Designing a minibinder for a Flavobacterium DUF6916 protein

The target is a DUF6916 domain-containing protein from Flavobacterium, with this sequence: MDITLLSVNNFNSLLNTIFVIKISEEVQLDAELISATEFNSYSPLERTPFSLVFRTQQKDEYYEQGIFTVIHPQEGNLELFLTPLGFDEVGMKYEAVFS

The binder is a helical miniprotein of 79 residues that starts as: LPPEVVEYLEAIFGEEVIAANPDVLRDAFRDKVRTGRLLQALPLEPGEPPDSPAGRRRQILRHANALFVEHPEFVRLLQ

This is the structural model for those sequences.
């Protein structure tokens, strides 16, 4: 799927659903989509920039930034650049920024 | 450093924030051009305010890294 064609609207109906982040062929994490937010600012690029935040159940560990396959069981696969944001009371949050 | 990168980040964070943190964007861009790798954007420490000076610098880095991944042409514009 071509991520340059996506907008925040593609993800609004998927809020609070569970995705799978494939860290490697052997390691996968369940992650809830907890936010989808447009940045309300002019961009010199064509798309209004937005971000997604995924939250895992990791309590003490996290994976470094990278490009990962992110899977929704009904909507299919995306290749997303994810960066670790920080822990909350549930787990580690990761952000995908679309520019 | 391409003006489109600066304009994009200024739109997200504000001109004053970007002007106050010139080293973050310069270092991220230089490292990507020199090594082909992205500087690691570390998560916030437990209890660290996201709007602290360190938190803002990390968020700028996250956005710059994402921009370079999605728009690799920007790293080719400074030859």
């Amino acid at each position: 799927m071509d991520i340059t064609l996506l907008s925040v609207n593609n993800f609004n109906s998927l809020l609070n659903t569970i995705f799978v982040i494939k860290i490697s062929e052997e390691v996968q994490l369940d992650a809830e989509l907890i936010s989808a937010t447009e940045f309300n600012s002019y961009s010199p690029l064509e798309r209004t920039p937005f971000s997604l935040v995924f939250r895992t159940q990791q309590k003490d560990e996290y994976y470094e930034q990278g490009i990962f396959t992110v899977i929704h069981p009904q909507e299919g696969n995306l290749e997303l650049f994810l960066t670790p944001l920080g822990f909350d009371e549930v787990g580690m949050k990761y952000e995908a920024v679309f520019s | 450093l391409p003006p489109e990168v600066v304009e994009y980040l200024e739109a997200i964070f504000g001109e004053e924030v970007i002007a106050a943190n010139p080293d973050v964007l310069r270092d991220a861009f230089r490292d990507k051009v020199r090594t082909g790798r992205l500087l690691q954007a570390l998560p916030l420490e437990p209890g660290e305010p996201p709007d602290s000076p360190a938190g803002r610098r990390r968020q700028i880095l996250r956005h710059a890294n994402a921009l370079f991944v999605e728009h690799p042409e920007f790293v080719r514009l400074l030859q």

The target's site is a set of strands bearing hydrophobic Phe81, Leu85 and Val97 alongside acidic Glu95. Around them lie the target's loop residues Phe39, Pro44, Tyr62 and Gln65, and its terminal Ser99. The binder meets this surface mainly with helix 1, helix 4 and a long loop.

All structures and outcomes here come from a structural model, so they are plausible predictions that no experiment has checked. Each design changes the parent sequence, meaning the best binder so far, and is compared with it.

What does E7R/R58K/N65L/E70Q do? In helix 1, Glu7 rests on target Pro44. In helix 4, Arg58 has no steady partner, Asn65 hydrogen-bonds to target Gln65 and touches Phe81, and Glu70 pairs with target Arg47 and bonds to Ser99. Computed binding goes up, and this becomes the parent sequence. Arg7 only grazes the target, and Lys58 stays free. Leu65 keeps the contact with target Phe81, while Gln70 bonds to the backbone of target Val97 and Ser99 and lies against Phe98. Binder Arg62 also gains a salt bridge to target Glu95. Leucine plausibly suits an aromatic neighbor, but no single change can be credited.

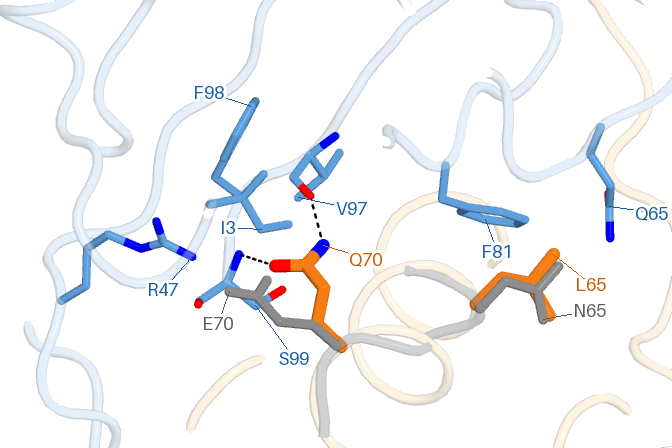
E70Q and N65L near target Arg47, Gln65, Phe81 and Ser99, with old side chains gray, new ones orange and target residues blue. In every panel, a dashed line is a polar contact in that particular model; some don't hold up in repeat predictions, and the text doesn't count them.

How does A11N/L42V/R62N/A66L fare? The backbone of Ala11 bonds to target Ser41, and Leu42 in the long loop brushes target Tyr62 and Pro84. Besides its salt bridge, Arg62 lies along target Thr83 and Leu85, while Ala66 sits against target Phe81 and Val97. Computed binding goes down sharply, and no reliable placement emerges. Shortening residue 62 and enlarging residue 66 may both spoil the fit of helix 4.

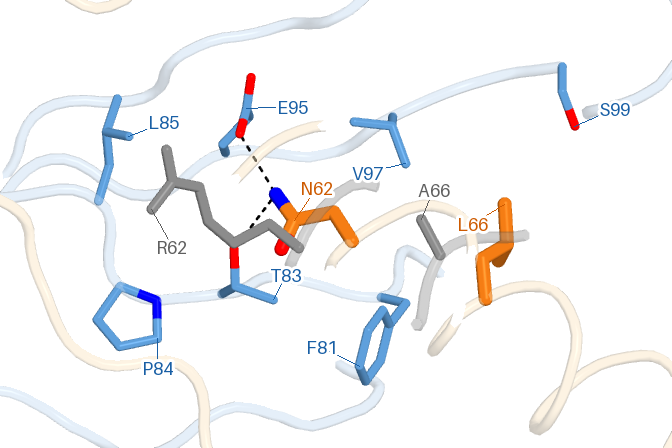
R62N and A66L beside target Phe81, Leu85, Glu95 and Val97.

What about L67T alone? Leu67, in helix 4, only skims target Leu45 and Ser99. Computed binding goes far down, leaving the binder's position uncertain. Such light contacts do not explain this; a polar, beta-branched threonine may weaken the helix or its packing within the binder.

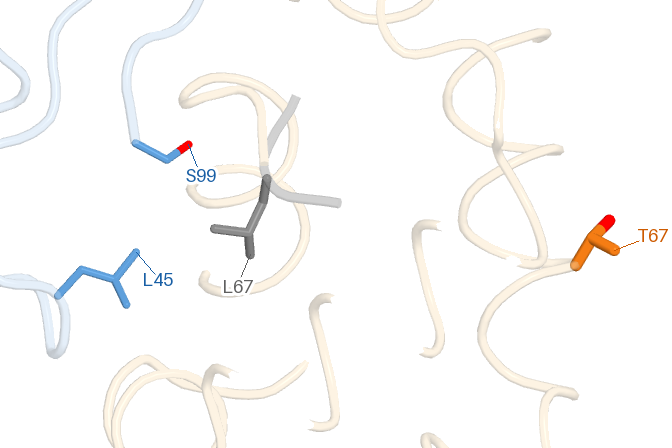
L67T, overlaid on the parent's pose, near target Leu45 and Ser99.

What follows from R62E/L65P/L67K/V69I, all in helix 4? Arg62 pairs with target Glu95, Leu65 touches target Phe81, Leu67 is peripheral, and Val69 meets target Ile67 and Phe81. Computed binding goes down steeply, with no dependable complex. Glutamate would face a like charge and proline tends to break helices, so either could contribute.

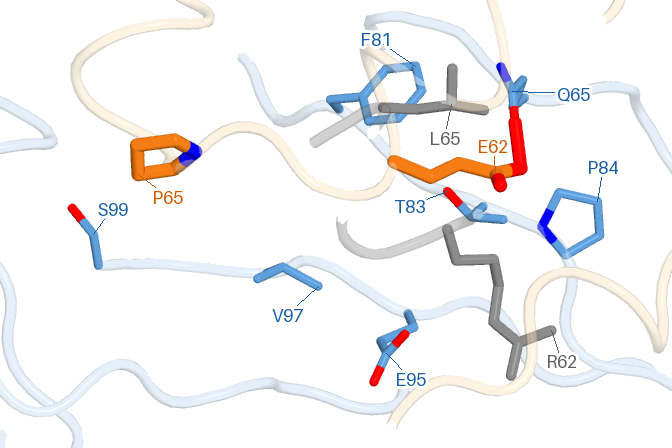
R62E and L65P with target Gln65, Phe81 and Glu95.

Does V17E/L42I/Q59A make a difference? Val17 in helix 2 and Gln59 in helix 4 have no lasting target contact, and Leu42 just reaches target Tyr62 and Pro84. Computed binding goes down a long way, and the model cannot place the binder with confidence. The contacts offer no clear cause.

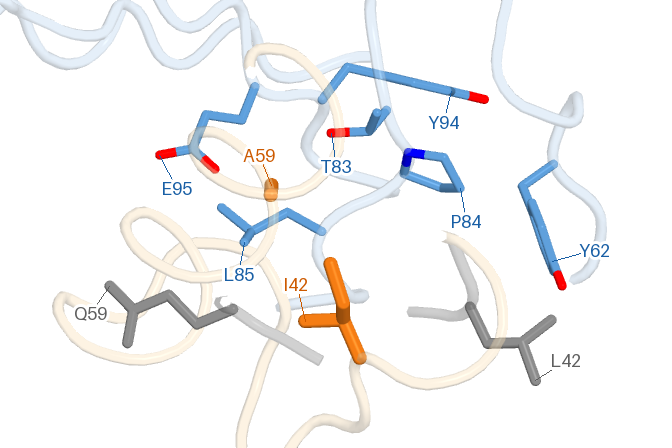
L42I and Q59A, overlaid on the parent's pose, near target Tyr62, Pro84 and Glu95.

What happens with R62H by itself? Arg62 stretches over target Thr83 and Leu85 and pairs with Glu95. Computed binding goes down markedly. His62 touches and hydrogen-bonds to target Thr83 but loses the other partners. The position seems to need arginine's reach and positive charge.

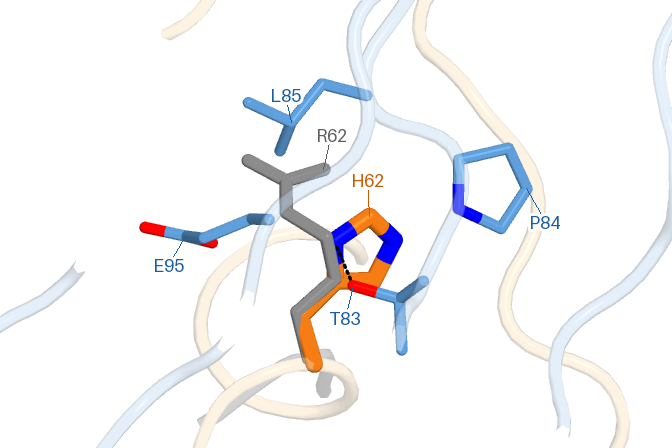
R62H among target Thr83, Pro84, Leu85 and Glu95.

What comes of L44Y/A66V/V69L? In the long loop, Leu44 bonds backbone to backbone with target Leu85, while Ala66 and Val69 both meet target Phe81. Computed binding goes down heavily, and the binder shifts. Tyr44 rests on target Thr83 and Pro84 without the backbone bond, Val66 loses target Val97, and Leu69 leaves target Phe81. The added bulk may prevent a close fit.

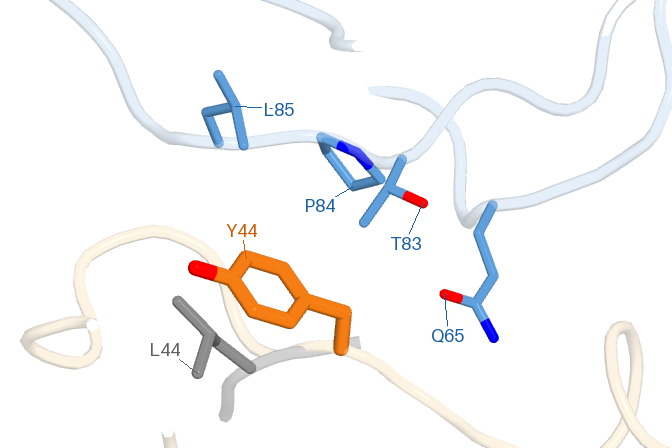
L44Y near target Thr83, Pro84 and Leu85, with the old binder overlaid on the new pose.

And E4Y/L44F/L65P/A66I? Glu4 in helix 1 grazes target Pro44, Leu44 makes its backbone bond, and Leu65 and Ala66 cover target Phe81. Computed binding goes far down, with no trustworthy arrangement. A proline followed by a bulky, branched residue could distort helix 4.

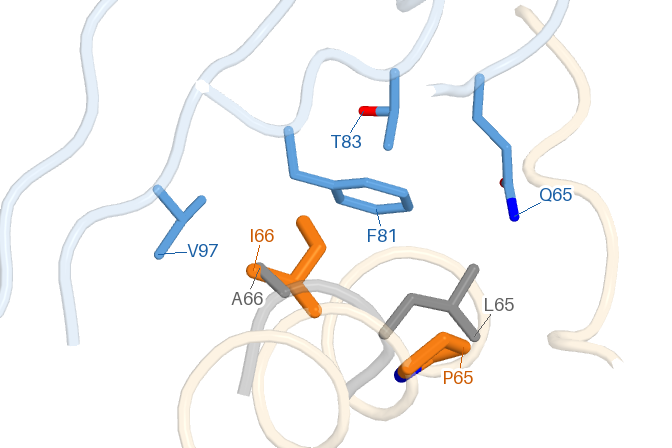
A66I and L65P facing target Gln65, Phe81 and Val97.

What is the effect of Y8V/L42I/H63W/V69W? Tyr8 nestles among target Pro44, Leu45, Pro49 and Ser99, and His63 lies on target Phe39 and Val97. Leu42 makes only glancing contact, and Val69 meets target Ile67 and Phe81. This design sends computed binding sharply down, and its placement is unresolved. Valine may leave a gap, while the tryptophans may crowd the interface.

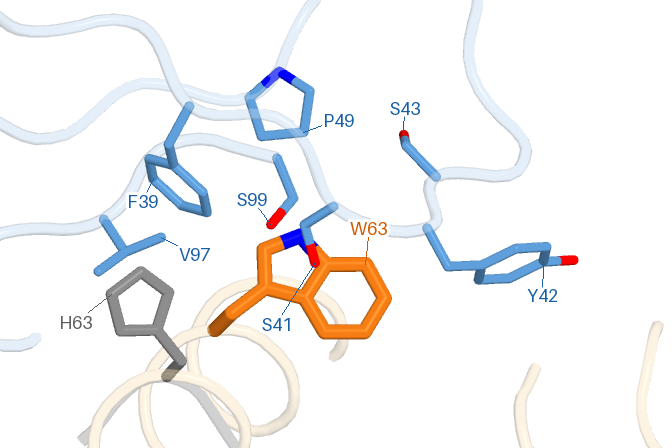
H63W beside target Phe39, Pro49 and Val97.

How does Q70Y compare? Gln70, at the end of helix 4, bonds to the backbone of target Val97 and Ser99. Computed binding goes down. Tyr70 lies against target Ile3 and Phe81 and bonds to the latter's backbone, while binder His71 loses its bond to target Ser99. The new contacts apparently do not make up for a looser hold on the target's tail.

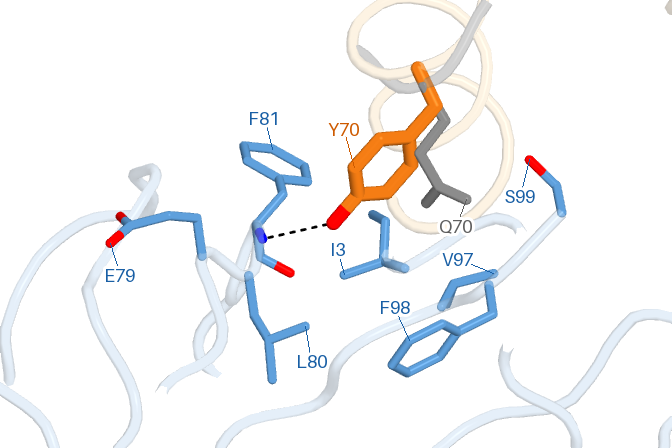
Q70Y with target Ile3, Phe81, Val97 and Ser99.

What does L9F/Q59A/F68I bring? Leu9 in helix 1 and Gln59 and Phe68 in helix 4 all lack steady target partners. Computed binding goes up, and these changes join the parent sequence. The replacements also stay off the target, and binder Ala11 even loses its bond to target Ser41. The contacts do not explain the gain, though better packing within the binder might.

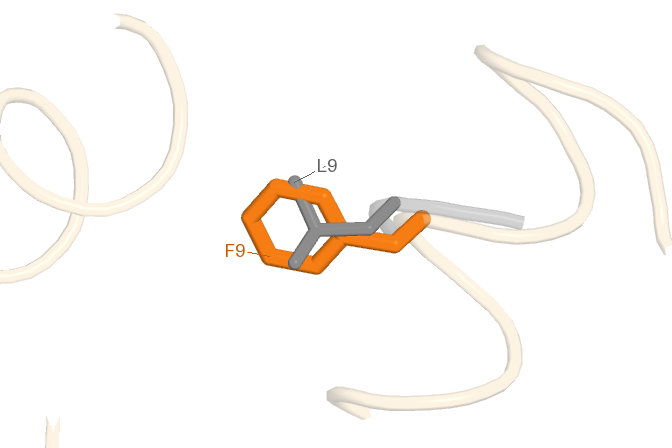
L9F, with no target residue near enough to draw.

Does E15P matter? Glu15 sits in helix 2, without a regular target contact. Computed binding goes up, so the change is carried forward. Pro15 has no target partner either. Proline often suits the start of a helix and may stiffen the binder here.

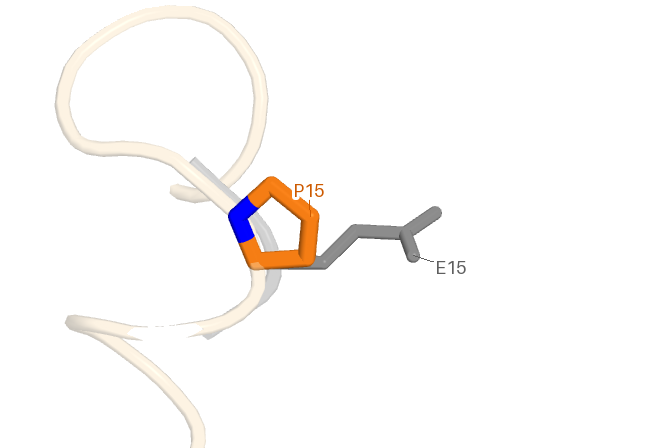
E15P, with no target residue in drawing range.

What does A66L do on its own? In the current parent sequence, Ala66 sits against target Val97. Computed binding goes down greatly. Leu66 touches both target Phe81 and Val97, but binder Gln70 loses a contact it now has with target Ile3. A larger side chain probably props helix 4 away, consistent with the earlier designs carrying leucine, valine or isoleucine here.

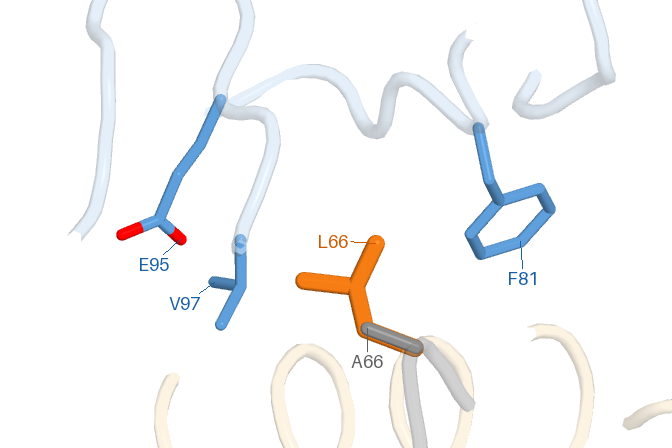
A66L against target Phe81, Glu95 and Val97.

How about P22M? Pro22 lies in a binder loop with no stable target contact. Computed binding stays about level, and the parent sequence is kept. Met22 also finds no partner, which suggests a tolerant position. New contacts from binder Gln70 to target Arg47 and from binder Phe74 to target Leu45 bring no clear benefit.

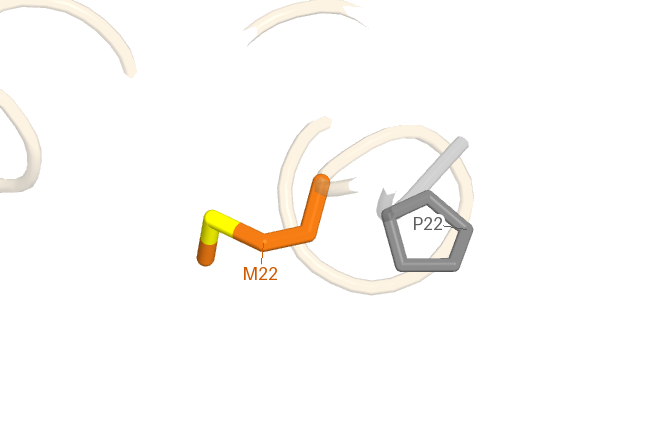
P22M, with no target residue close enough to show.

Where does E4S/L42F/P43T/L65F lead? Glu4 and Leu42 only brush the target, Pro43 fits against target Tyr62, Pro84 and Met92, and Leu65 rests on target Phe81. Computed binding goes down severely, and no convincing complex forms. Losing the rigid, nonpolar proline may loosen the loop, although the other changes could share the blame.

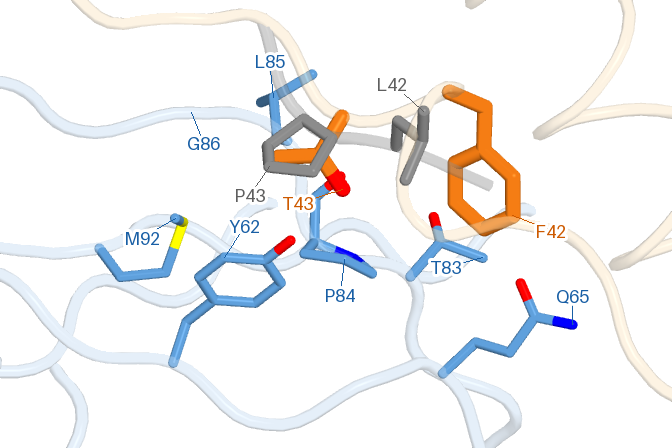
P43T and L42F, overlaid on the parent's pose, near target Tyr62, Pro84 and Met92.

What results from Q40E/L42P/L67G/Q70E? Gln40 lies against target Gln65, both leucines make faint contacts, and Gln70 holds the backbone of target Val97 and Ser99. Computed binding goes far down, with the binder's position in doubt. Glycine may destabilize helix 4, and glutamate's side chain cannot donate hydrogen bonds as glutamine's does.

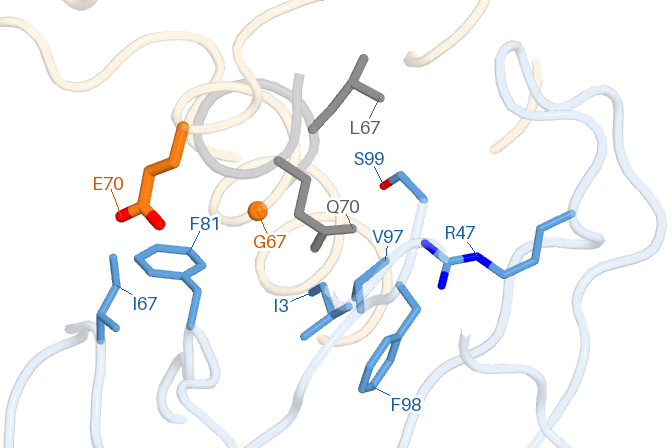
Q70E and L67G, overlaid on the parent's pose, near target Ile3, Val97 and Ser99.

What if R7E/F9L/A59Q/I68F restores the starting residues at those positions? None of Arg7, Phe9, Ala59 and Ile68 steadily touches the target. Computed binding goes down by a wide margin. Glu7 regains target Pro44 and further contacts appear elsewhere, so the interface does not explain the loss. The replaced residues may, as a group, support the binder's shape.

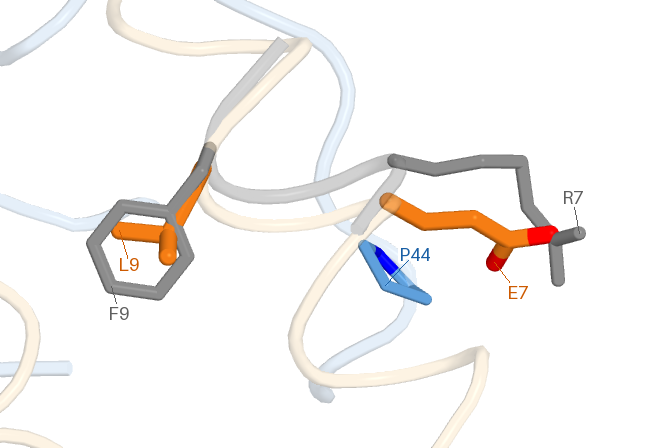
R7E and F9L, with target Pro44.

How does the binder respond to L39R/A41R/V69E/Q70E? The backbones of Leu39 and Ala41 bond to target Gln65, Val69 touches target Phe81, and Gln70 holds the target's tail. Computed binding goes down sharply, and the binder moves. Both loop bonds disappear, with Arg41 bonding to target Tyr62 instead. Glu69 lies on target Ile67 and Phe81, and Glu70 bonds to target Ser99 without the former backbone bonds. A displaced loop and a charge on a hydrophobic patch are both likely costs.

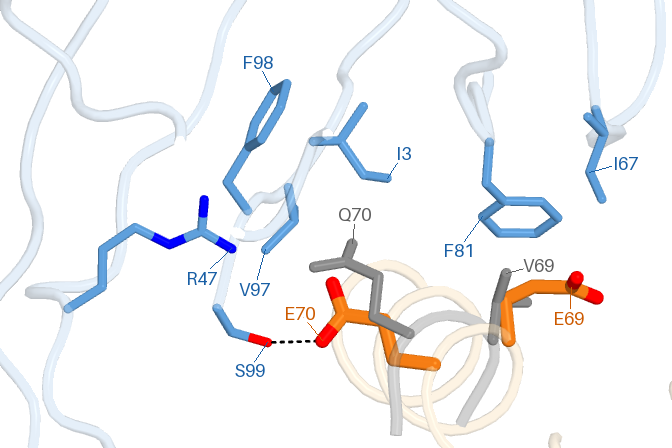
Q70E and V69E near target Ile67, Phe81, Val97 and Ser99.

The best design overall carries E7R/L9F/E15P/R58K/Q59A/N65L/F68I/E70Q. Its computed binding is far above that of the start, and its interface is confidently predicted. Its sequence is: LPPEVVRYFEAIFGPEVIAANPDVLRDAFRDKVRTGRLLQALPLEPGEPPDSPAGRRKAILRHALALIVQHPEFVRLLQ

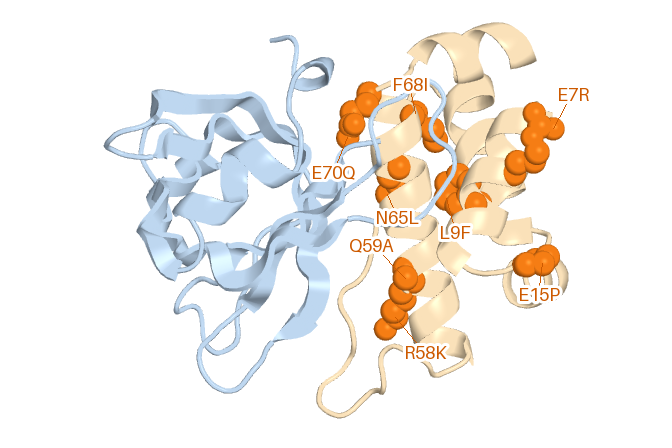
The final complex, with the target pale blue, the binder pale orange and side chains that differ from the start as orange spheres.

What does this target want from a binder? The predictions favor a helix lying close against the target's strands. Single changes give the clearest support for a long, positive Arg62 reaching target Glu95, a small Ala66 over target Val97, and the Gln70 amide bonding to the target's terminal backbone. They also favor leucine over threonine at binder position 67, despite its slight contact.

Other preferences rest on contacts and combined changes. Modelled binding is best with moderately sized, nonpolar Leu65 and Val69 on target Phe81, His63 on target Phe39, and aromatic Tyr8 by target Pro49 and Ser99. The binder's long loop contributes Pro43 against target Tyr62, along with backbone bonds to target Gln65 and Leu85. The predictions argue against extra bulk at binder position 66 and, less directly, against proline or glycine within helix 4 or a charge facing target Phe81. They also reward some changes away from the interface, such as Pro15, which may steady the binder's fold.